User: The target is a glutathione S-transferase from a flowering plant (Mesangiospermae).

Target sequence: MKDKEVILLDCEPSMFGMRLRVALAEKAVEYEYREEDLNSKSALLLQTNPVHKKIPVLIHNGKAVCESLVALEYIDETWKGNPPLMPSDPYQRAHARFWADYIDKQIHGSGRRLWLLKGKELEGAKAEFMGHLKLFEEELGDKLYFAGESSLGFLDVALIPFYSWFYAYEKCSGMRIEDECPKLIAWAKRCMEKESVAKSLGDPLRVYEYCLKLRKKYGVE

Starting minibinder sequence: GSWMSDDDEAVLRALGAVYRSRLSDDRKARLAAILAEELDEMDIFGSVSPRALARTLNHIREALRRQ

In silico complex, binder last:
């Protein structure tokens, strides 16, 4: 009954939608995927997320859960598969939430500036983005995953979708992420060995094509 | 987090207009940074005050008109 009706309103290149795809795959939850055209948003999207009118939206038995990090916790609590995404210890949960919040507040915006800005502003954005990634490389340390040694956790699921955008970031900015963050790249490749991740992330080349299409559409190329 | 609201699109179109303008490179860079910050604020808060967004877009329109 937990997975009787599960619908995901999503957009293929969205790193936030990819979070939910990975989580649902990790929990072996069957769901109906619905690709939204953000230039012509569906009535269902407008009904289920009237406040922000954004994807992703998880609809479970007719009830909408909006915002990807909120939905990740909902998925983890609703389908208590083994292993869980969140640790049981309250401090470790707070720690994971801190870093996931940091992704949304710092990684996403600084990554976006890599394909929107030019000249000295782009050089500043490259330095800022790399600085954020180095913090995650330090947080990873010698662990196989942010959650530890054996499986994906909440923070891993929150971050791994951004790997699908790294090619676009590098092509637009000229930066080389692996040169500065080799442990983080090794981590991303380990995550990609899991079927749940590999089938859920966007294809880097398709993500780059989408990025170029947006840059042309808005005249920022 | 989420992606590509109508407000996001308005900011991106303003950025394109800045890049197409005859403004100096330094002024283009400053206005582009302001618009990028607006996108970040919309991500952080989910949605921003329509008044705050309108002020930013009006600032850009004024800068473009004075050239």
């Amino acid at each position: 009954m937990k997975d009787k009706e599960v619908i995901l309103l999503d957009c293929e290149p969205s790193m936030f939608g990819m979070r939910l795809r990975v989580a649902l795959a990790e929990k072996a939850v069957e769901y109906e995927y619905r690709e939204e055209d953000l230039n012509s948003k569906s009535a269902l999207l407008l009904q289920t997320n009237p406040v922000h009118k954004k994807i992703p939206v998880l609809i479970h038995n007719g009830k909408a859960v909006c915002e990807s990090l909120v939905a990740l916790e909902y998925i983890d609590e609703t389908w208590k598969g083994n292993p869980p995404l969140m640790p049981s210890d309250p401090y470790q949960r707070a720690h994971a939430r801190f870093w996931a919040d940091y992704i949304d507040k710092q990684i996403h915006g600084s990554g976006r500036r890599l394909w929107l800005l030019k000249g000295k502003e782009l050089e500043g954005a490259k330095a800022e983005f790399m600085g954020h990634l180095k913090l995650f490389e330090e947080e990873l340390g010698d662990k196989l995953y942010f959650a530890g040694e054996s499986s994906l956790g909440f923070l891993d699921v929150a971050l791994i979708p951004f790997y699908s955008w790294f090619y676009a970031y590098e092509k637009c900015s000229g930066m080389r992420i692996e040169d500065e963050c080799p442990k983080l790249i090794a981590w991303a490749k380990r995550c990609m060995e899991k079927e749940s991740v590999a089938k859920s992330l966007g294809d880097p080349l398709r993500v780059y094509e989408y990025c170029l299409k947006l840059r042309k559409k808005y005249g920022v190329e | 987090g989420s992606w590509m609201s109508d407000d996001d699109e308005a900011v991106l179109r303003a950025l394109g207009a800045v890049y197409r303008s005859r403004l100096s490179d330094d002024r283009k860079a400053r206005l582009a940074a302001i618009l990028a910050e607006e996108l970040d604020e919309m991500d952080i808060f989910g949605s921003v005050s329509p008044r705050a967004l309108a002020r930013t877009l009006n600032h850009i329109r004024e800068a473009l008109r004075r050239q």

All structures and effects on binding discussed here are computed predictions, not measurements.

What happens when the binder takes Tyr19 to Arg and Ala29 to Arg?

Expert: The pair is predicted to be deleterious, so the starting design remains the current lead. Binder Tyr19, in helix 1, hydrogen-bonds to the backbone of target Leu116 and rests against Lys118 and Val220, while binder Ala29, in helix 2, meets target Glu121. The variant cannot be placed reliably on the target, so its contacts are unknown, and neither mutation can be blamed alone.

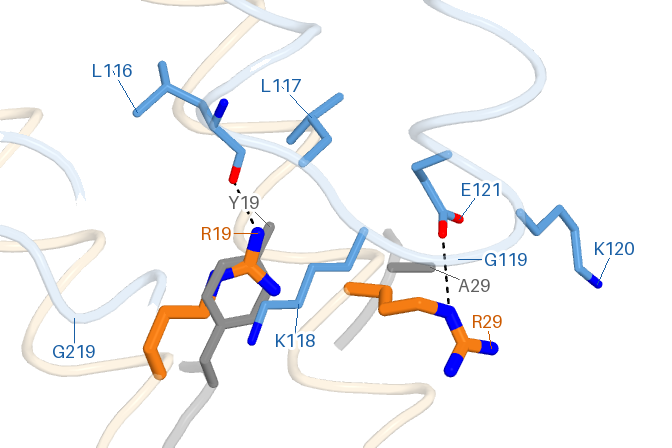
Tyr19 to Arg and Ala29 to Arg near target Leu116, Lys118 and Glu121, with old side chains gray, new ones orange and target residues blue. These views use one predicted model apiece and draw its polar contacts as dashes; only those that persist from model to model count as bonds in the text.

User: What about Ser2 to Gly with Leu12 to Ile?

Expert: This variant is predicted to be beneficial and becomes the current lead. In the binder's N-terminal loop, Ser2 leans on target Lys54, whereas Gly2 only grazes it and its neighbors. In helix 1, Ile12 keeps leucine's hydrophobic contacts with target Leu116 and Tyr218. Elsewhere, binder Asp8 gains a salt bridge to target Arg112 and binder Arg20 bonds to the backbone of target Tyr218, although binder Met4 loses packing. The benefit may come from this resettling.

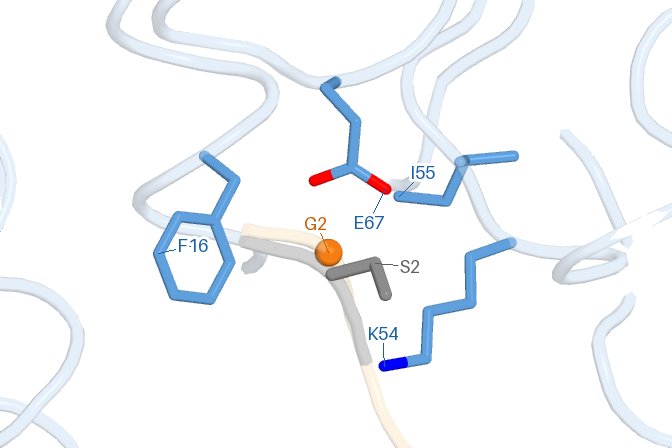
Ser2 to Gly beside target Phe16, Lys54, Ile55 and Glu67.

User: How does Ala29 to Leu fare?

Expert: It is predicted to be neutral and is not kept. Either side chain only brushes target Glu121, so the added hydrophobic bulk seems to find nothing to bury against.

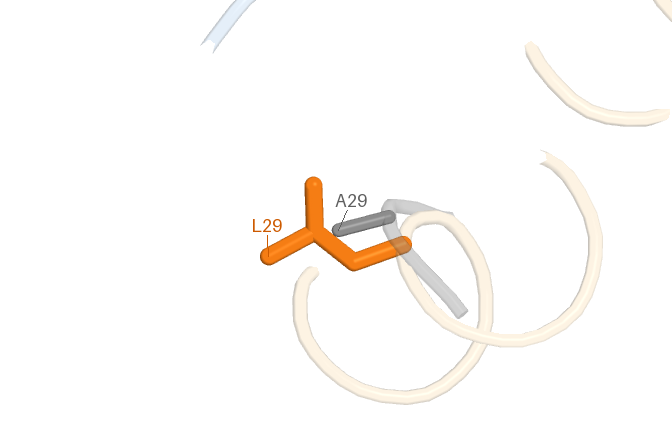
Ala29 to Leu, with no target residue near enough to be drawn.

User: And Arg20 to Gln?

Expert: The mutation is predicted to be beneficial and joins the current lead. Binder Arg20, in helix 1, hydrogen-bonds to the backbone of target Tyr218 and Gly219, while the shorter glutamine lies against Gly219. These contacts do not explain the gain. One possibility is that shedding a positive charge helps near this lysine-rich part of the target.

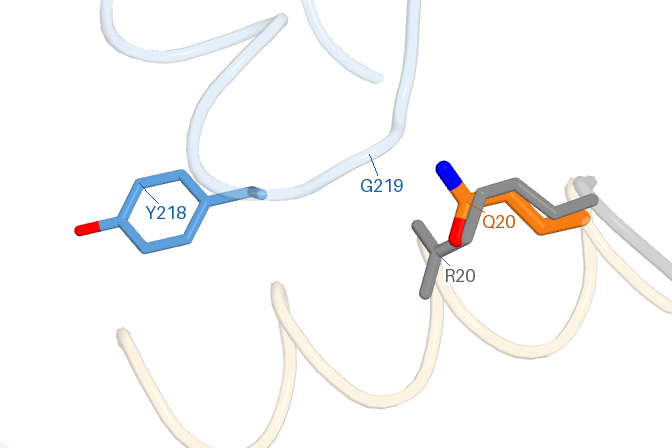
Arg20 to Gln next to target Tyr218 and Gly219.

User: What comes of Met4 to Gly, Glu9 to Asp and Ala36 to Val?

Expert: Together they are predicted to be beneficial, and all three carry forward. Binder Met4 makes only glancing contacts, whereas the Gly4 backbone hydrogen-bonds to target Lys41. In helix 1, Asp9 retains glutamate's salt bridge to target Lys217 and hydrogen bond to Tyr218, though not its packing against that ring. In helix 2, Val36 sits against target Leu117 as alanine does. Binder Trp3 also gains packing with target Cys11, Pro13 and Tyr210, while losing its hydrogen bond to Tyr210. Glycine may let the loop settle more closely, but its share is not isolated here.

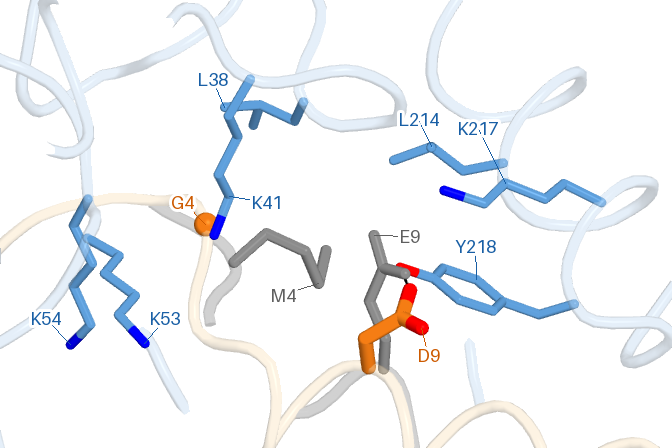
Met4 to Gly and Glu9 to Asp, with target residues including Lys41, Lys217 and Tyr218.

User: What about Trp3 to Tyr, Ile12 to Leu and Arg22 to Ala?

Expert: That combination is predicted to be deleterious, and the current lead stands. Binder Trp3 fills a largely hydrophobic target pocket. Tyrosine keeps the contacts there with Cys11, Ser14, Leu38, Ile55 and Tyr210 and adds a hydrogen bond to Tyr210, but gives up Pro13, Met15, Phe16 and Trp165. Binder Leu12 lacks isoleucine's contact with target Arg112, and the salt bridges from binder Asp8 to target Arg112 and binder Asp43 to target Arg113 disappear. Binder position 22, in a loop, has no lasting target contact in either form. The cost cannot be assigned to one mutation.

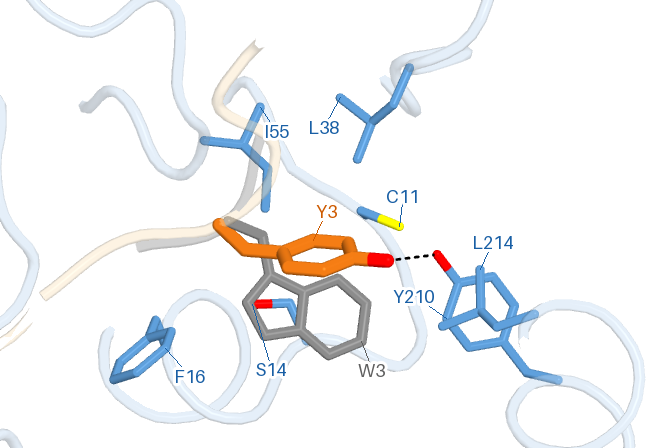
Trp3 to Tyr among target Cys11, Phe16, Leu38, Ile55 and Tyr210.

User: How do Gln20 to Arg, Arg30 to Glu and Ile44 to Pro do?

Expert: They are predicted to be strongly deleterious and are dropped. In the current lead, binder Gln20 hydrogen-bonds to the backbone of target Gly219; arginine bonds to that of Tyr218 instead. Binder position 30 stays clear of the target, and Pro44 loses isoleucine's light touch on target Lys105 and Gln106. Neighboring binder Asp43 loses its bridge to target Arg113. Proline, lacking a backbone NH, may distort helix 2, on top of any cost of restoring Arg20.

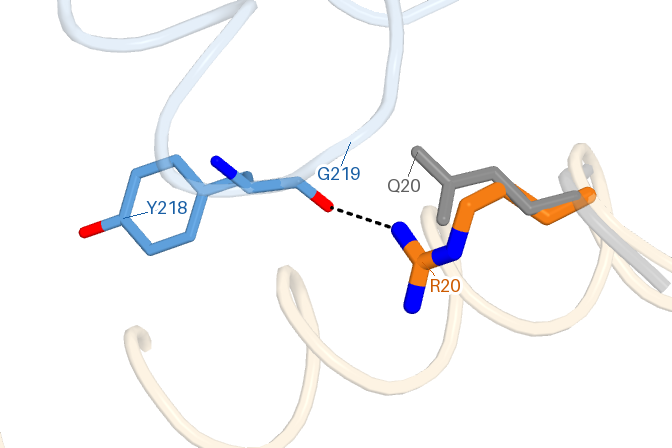
Gln20 to Arg beside target Tyr218 and Gly219.

User: What does His59 to Glu do?

Expert: Its predicted effect is neutral, so histidine stays. Neither residue engages the target from this spot in the binder's helix 3, which probably explains why the new charge matters little.

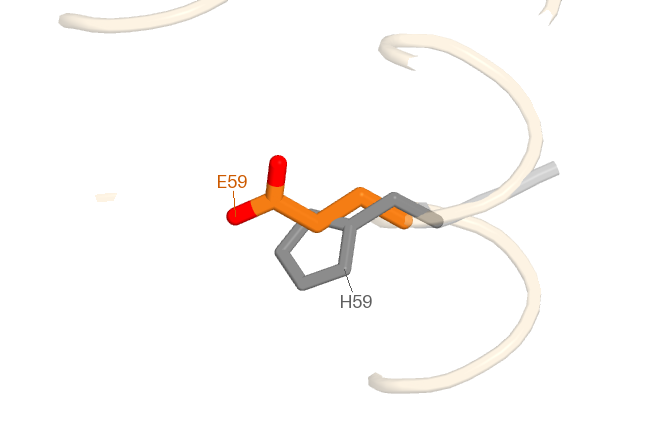
His59 to Glu, with no target residue within drawing range.

User: And Gly4 to Ser?

Expert: This mutation is predicted to be strongly deleterious, and glycine is retained. The binder's backbone hydrogen bond to target Lys41 is lost, and serine merely skims target Leu38, Lys41, Lys53 and Lys54. Glycine allows backbone angles that other residues disfavor. Since methionine here also lacks the bond, the loop probably needs that freedom to reach Lys41.

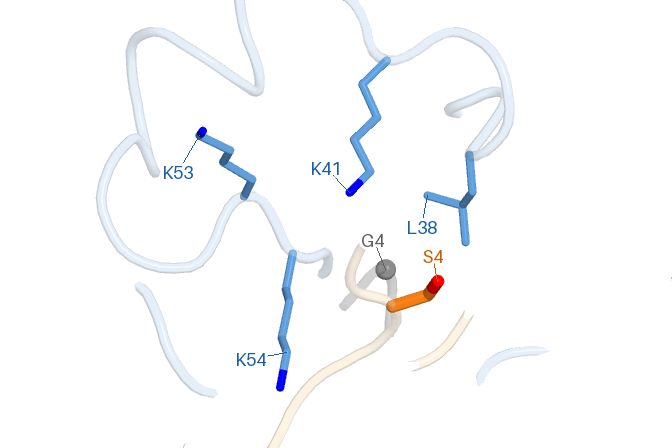
Gly4 to Ser amid target Leu38, Lys41, Lys53 and Lys54.

User: What is the result of Ile12 to Phe?

Expert: The prediction is strongly deleterious, leaving the current lead unchanged. Phenylalanine still meets target Leu116 and Tyr218, and trades Arg112 for Trp115. Some contacts appear elsewhere, but the salt bridges from binder Asp8 to target Arg112 and binder Asp9 to target Lys217 break. The ring may be too bulky for a site that accepts leucine or isoleucine, shifting helix 1 away from its charged partners.

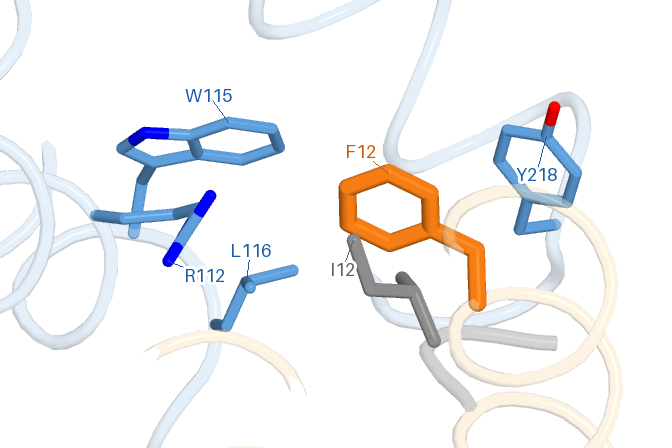
Ile12 to Phe with target Arg112, Trp115, Leu116 and Tyr218.

User: How about Ile12 to Leu, Gln20 to Arg and Arg51 to Glu?

Expert: The variant is predicted to be deleterious and is set aside. Binder Leu12 holds target Leu116 and Tyr218 but not Arg112, and binder Arg20 again bonds to the target backbone at Tyr218 rather than Gly219. Binder position 51, in helix 3, makes no stable target contact either way. Arg20 is a plausible suspect, because replacing it alone with glutamine is predicted to help, but the other mutations may contribute.

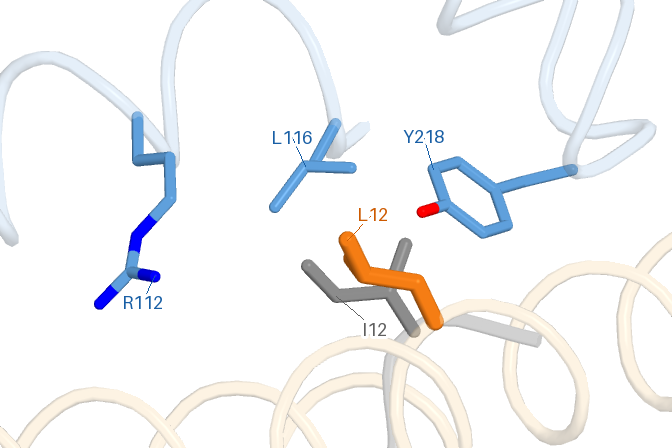
Ile12 to Leu against target Arg112, Leu116 and Tyr218.

User: What follows from Arg13 to Phe, Tyr19 to Ile and Ile44 to Asp?

Expert: These are predicted to be strongly deleterious as a set, and none is kept. Binder Phe13, in helix 1, removes a positive charge near target Lys217 and lies against both that lysine and Tyr218, which looks favorable. However, binder Ile19 keeps only target Val220, losing tyrosine's contact with Lys118. Binder Asp44 scarcely reaches target Lys105 and forms no salt bridge, while binder Asp43 loses its bridge to target Arg113. These losses may outweigh any relief of repulsion.

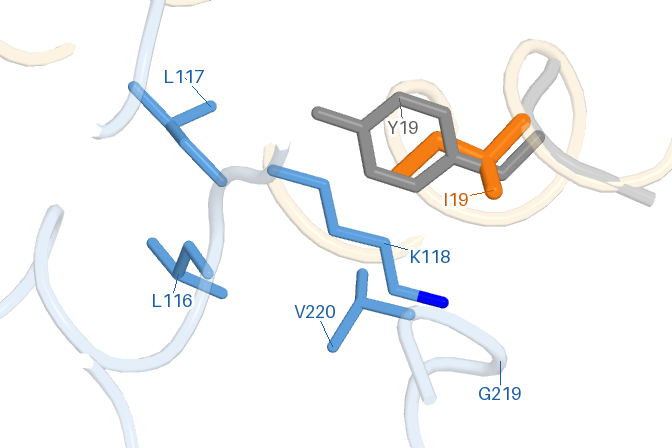
Tyr19 to Ile near target Leu116, Lys118 and Val220.

User: What about Asp8 to Glu, Tyr19 to Met and Gly46 to Asn?

Expert: The net effect is predicted to be neutral, so the current lead stays. Binder Glu8 preserves the salt bridge to target Arg112, and binder Met19 spans target Lys118 and Val220 as tyrosine does. In a binder loop, Asn46 adds hydrogen bonds to target His52, Lys54 and Glu67, where glycine makes none. Meanwhile binder Ile12 loses target Leu116 and binder Asp43 loses target Arg113, so gains and losses may cancel.

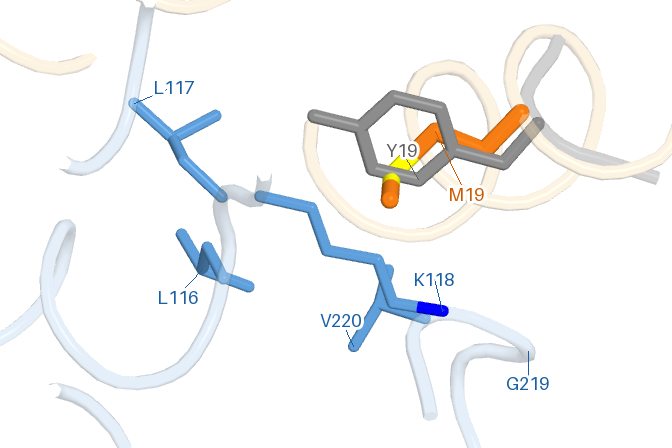
Tyr19 to Met near target Leu116, Lys118 and Val220.

User: How do Trp3 to Tyr, Ile12 to Leu and Ile44 to Arg fare?

Expert: This variant is predicted to be beneficial and becomes the current lead. Binder Tyr3 again exchanges some pocket packing for a hydrogen bond to target Tyr210, and binder Leu12 keeps target Leu116 and Tyr218. Binder Arg44 rests against target Lys105, which isoleucine hardly reaches; given their like charges, its long aliphatic stem may be what fits. Target Arg113 now pairs with binder Glu37 rather than Asp43, and binder Asp8 loses its bridge to target Arg112.

The same mutations at positions 3 and 12 are predicted to be deleterious alongside Arg22 to Ala. That suggests Arg44 helps, Ala22 hurts, or both.

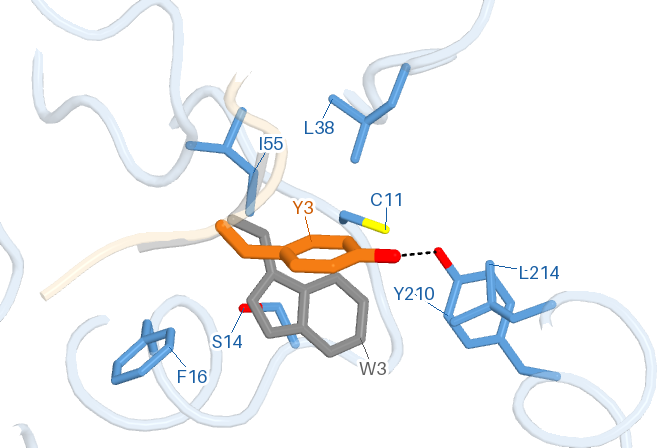
Trp3 to Tyr surrounded by target Cys11, Ser14, Leu38, Ile55 and Tyr210.

User: And Tyr3 to Leu, Asp9 to Asn and Asp40 to Pro?

Expert: They are predicted to be strongly deleterious and are not adopted. In the current lead, binder Tyr3 occupies the pocket, Asp9 pairs with target Lys217, and binder Asp40 bridges target Arg112 and Arg113. No dependable binding arrangement emerges for the variant. Removing an aromatic ring and two negative charges while putting proline into helix 2 plausibly undermines several anchors at once.

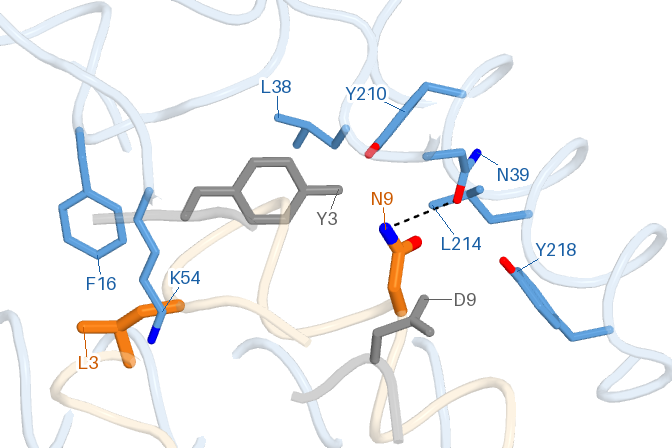
Tyr3 to Leu and Asp9 to Asn, with target residues including Phe16, Leu38, Tyr210 and Tyr218.

User: Which design comes out best overall?

Expert: The current lead does, with a confidently modelled interface that is predicted to be far better than the start. It carries Ser2 to Gly, Trp3 to Tyr, Met4 to Gly, Glu9 to Asp, Arg20 to Gln, Ala36 to Val and Ile44 to Arg, with position 12 back at leucine.

Its sequence is: GGYGSDDDDAVLRALGAVYQSRLSDDRKARLAAILVEELDEMDRFGSVSPRALARTLNHIREALRRQ

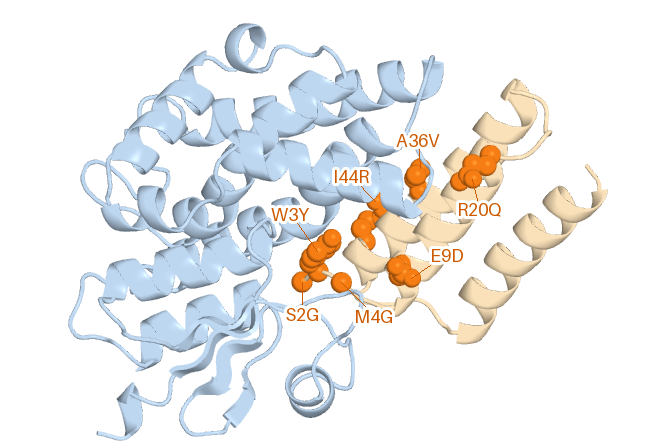
The final complex, with the target pale blue, the binder pale orange and side chains that differ from the start as orange spheres.

User: What does this target want from a binder?

Expert: In the binder's N-terminal loop, the predictions favor tyrosine or tryptophan at position 3, filling the pocket around target Ile55 and Tyr210, followed by Gly4, whose backbone reaches target Lys41.

Along the helices, they favor leucine or isoleucine at binder position 12 against target Leu116 and Tyr218, a side chain at 19 that spans target Lys118 and Val220, and glutamine over arginine at 20. A small hydrophobic residue at binder position 36 suits target Leu117, and arginine is accommodated at binder position 44. Acidic binder residues complement the target's positive charges: Asp6 meets Lys41 and Lys53, Asp9 meets Lys217, and Glu37, Asp40 and Asp43 share Arg112 and Arg113.

The predictions most clearly disfavor serine at binder position 4 and phenylalanine at 12. Prolines in helix 2, and arginine or isoleucine at 19, also look best avoided, though that evidence comes only from combined mutations.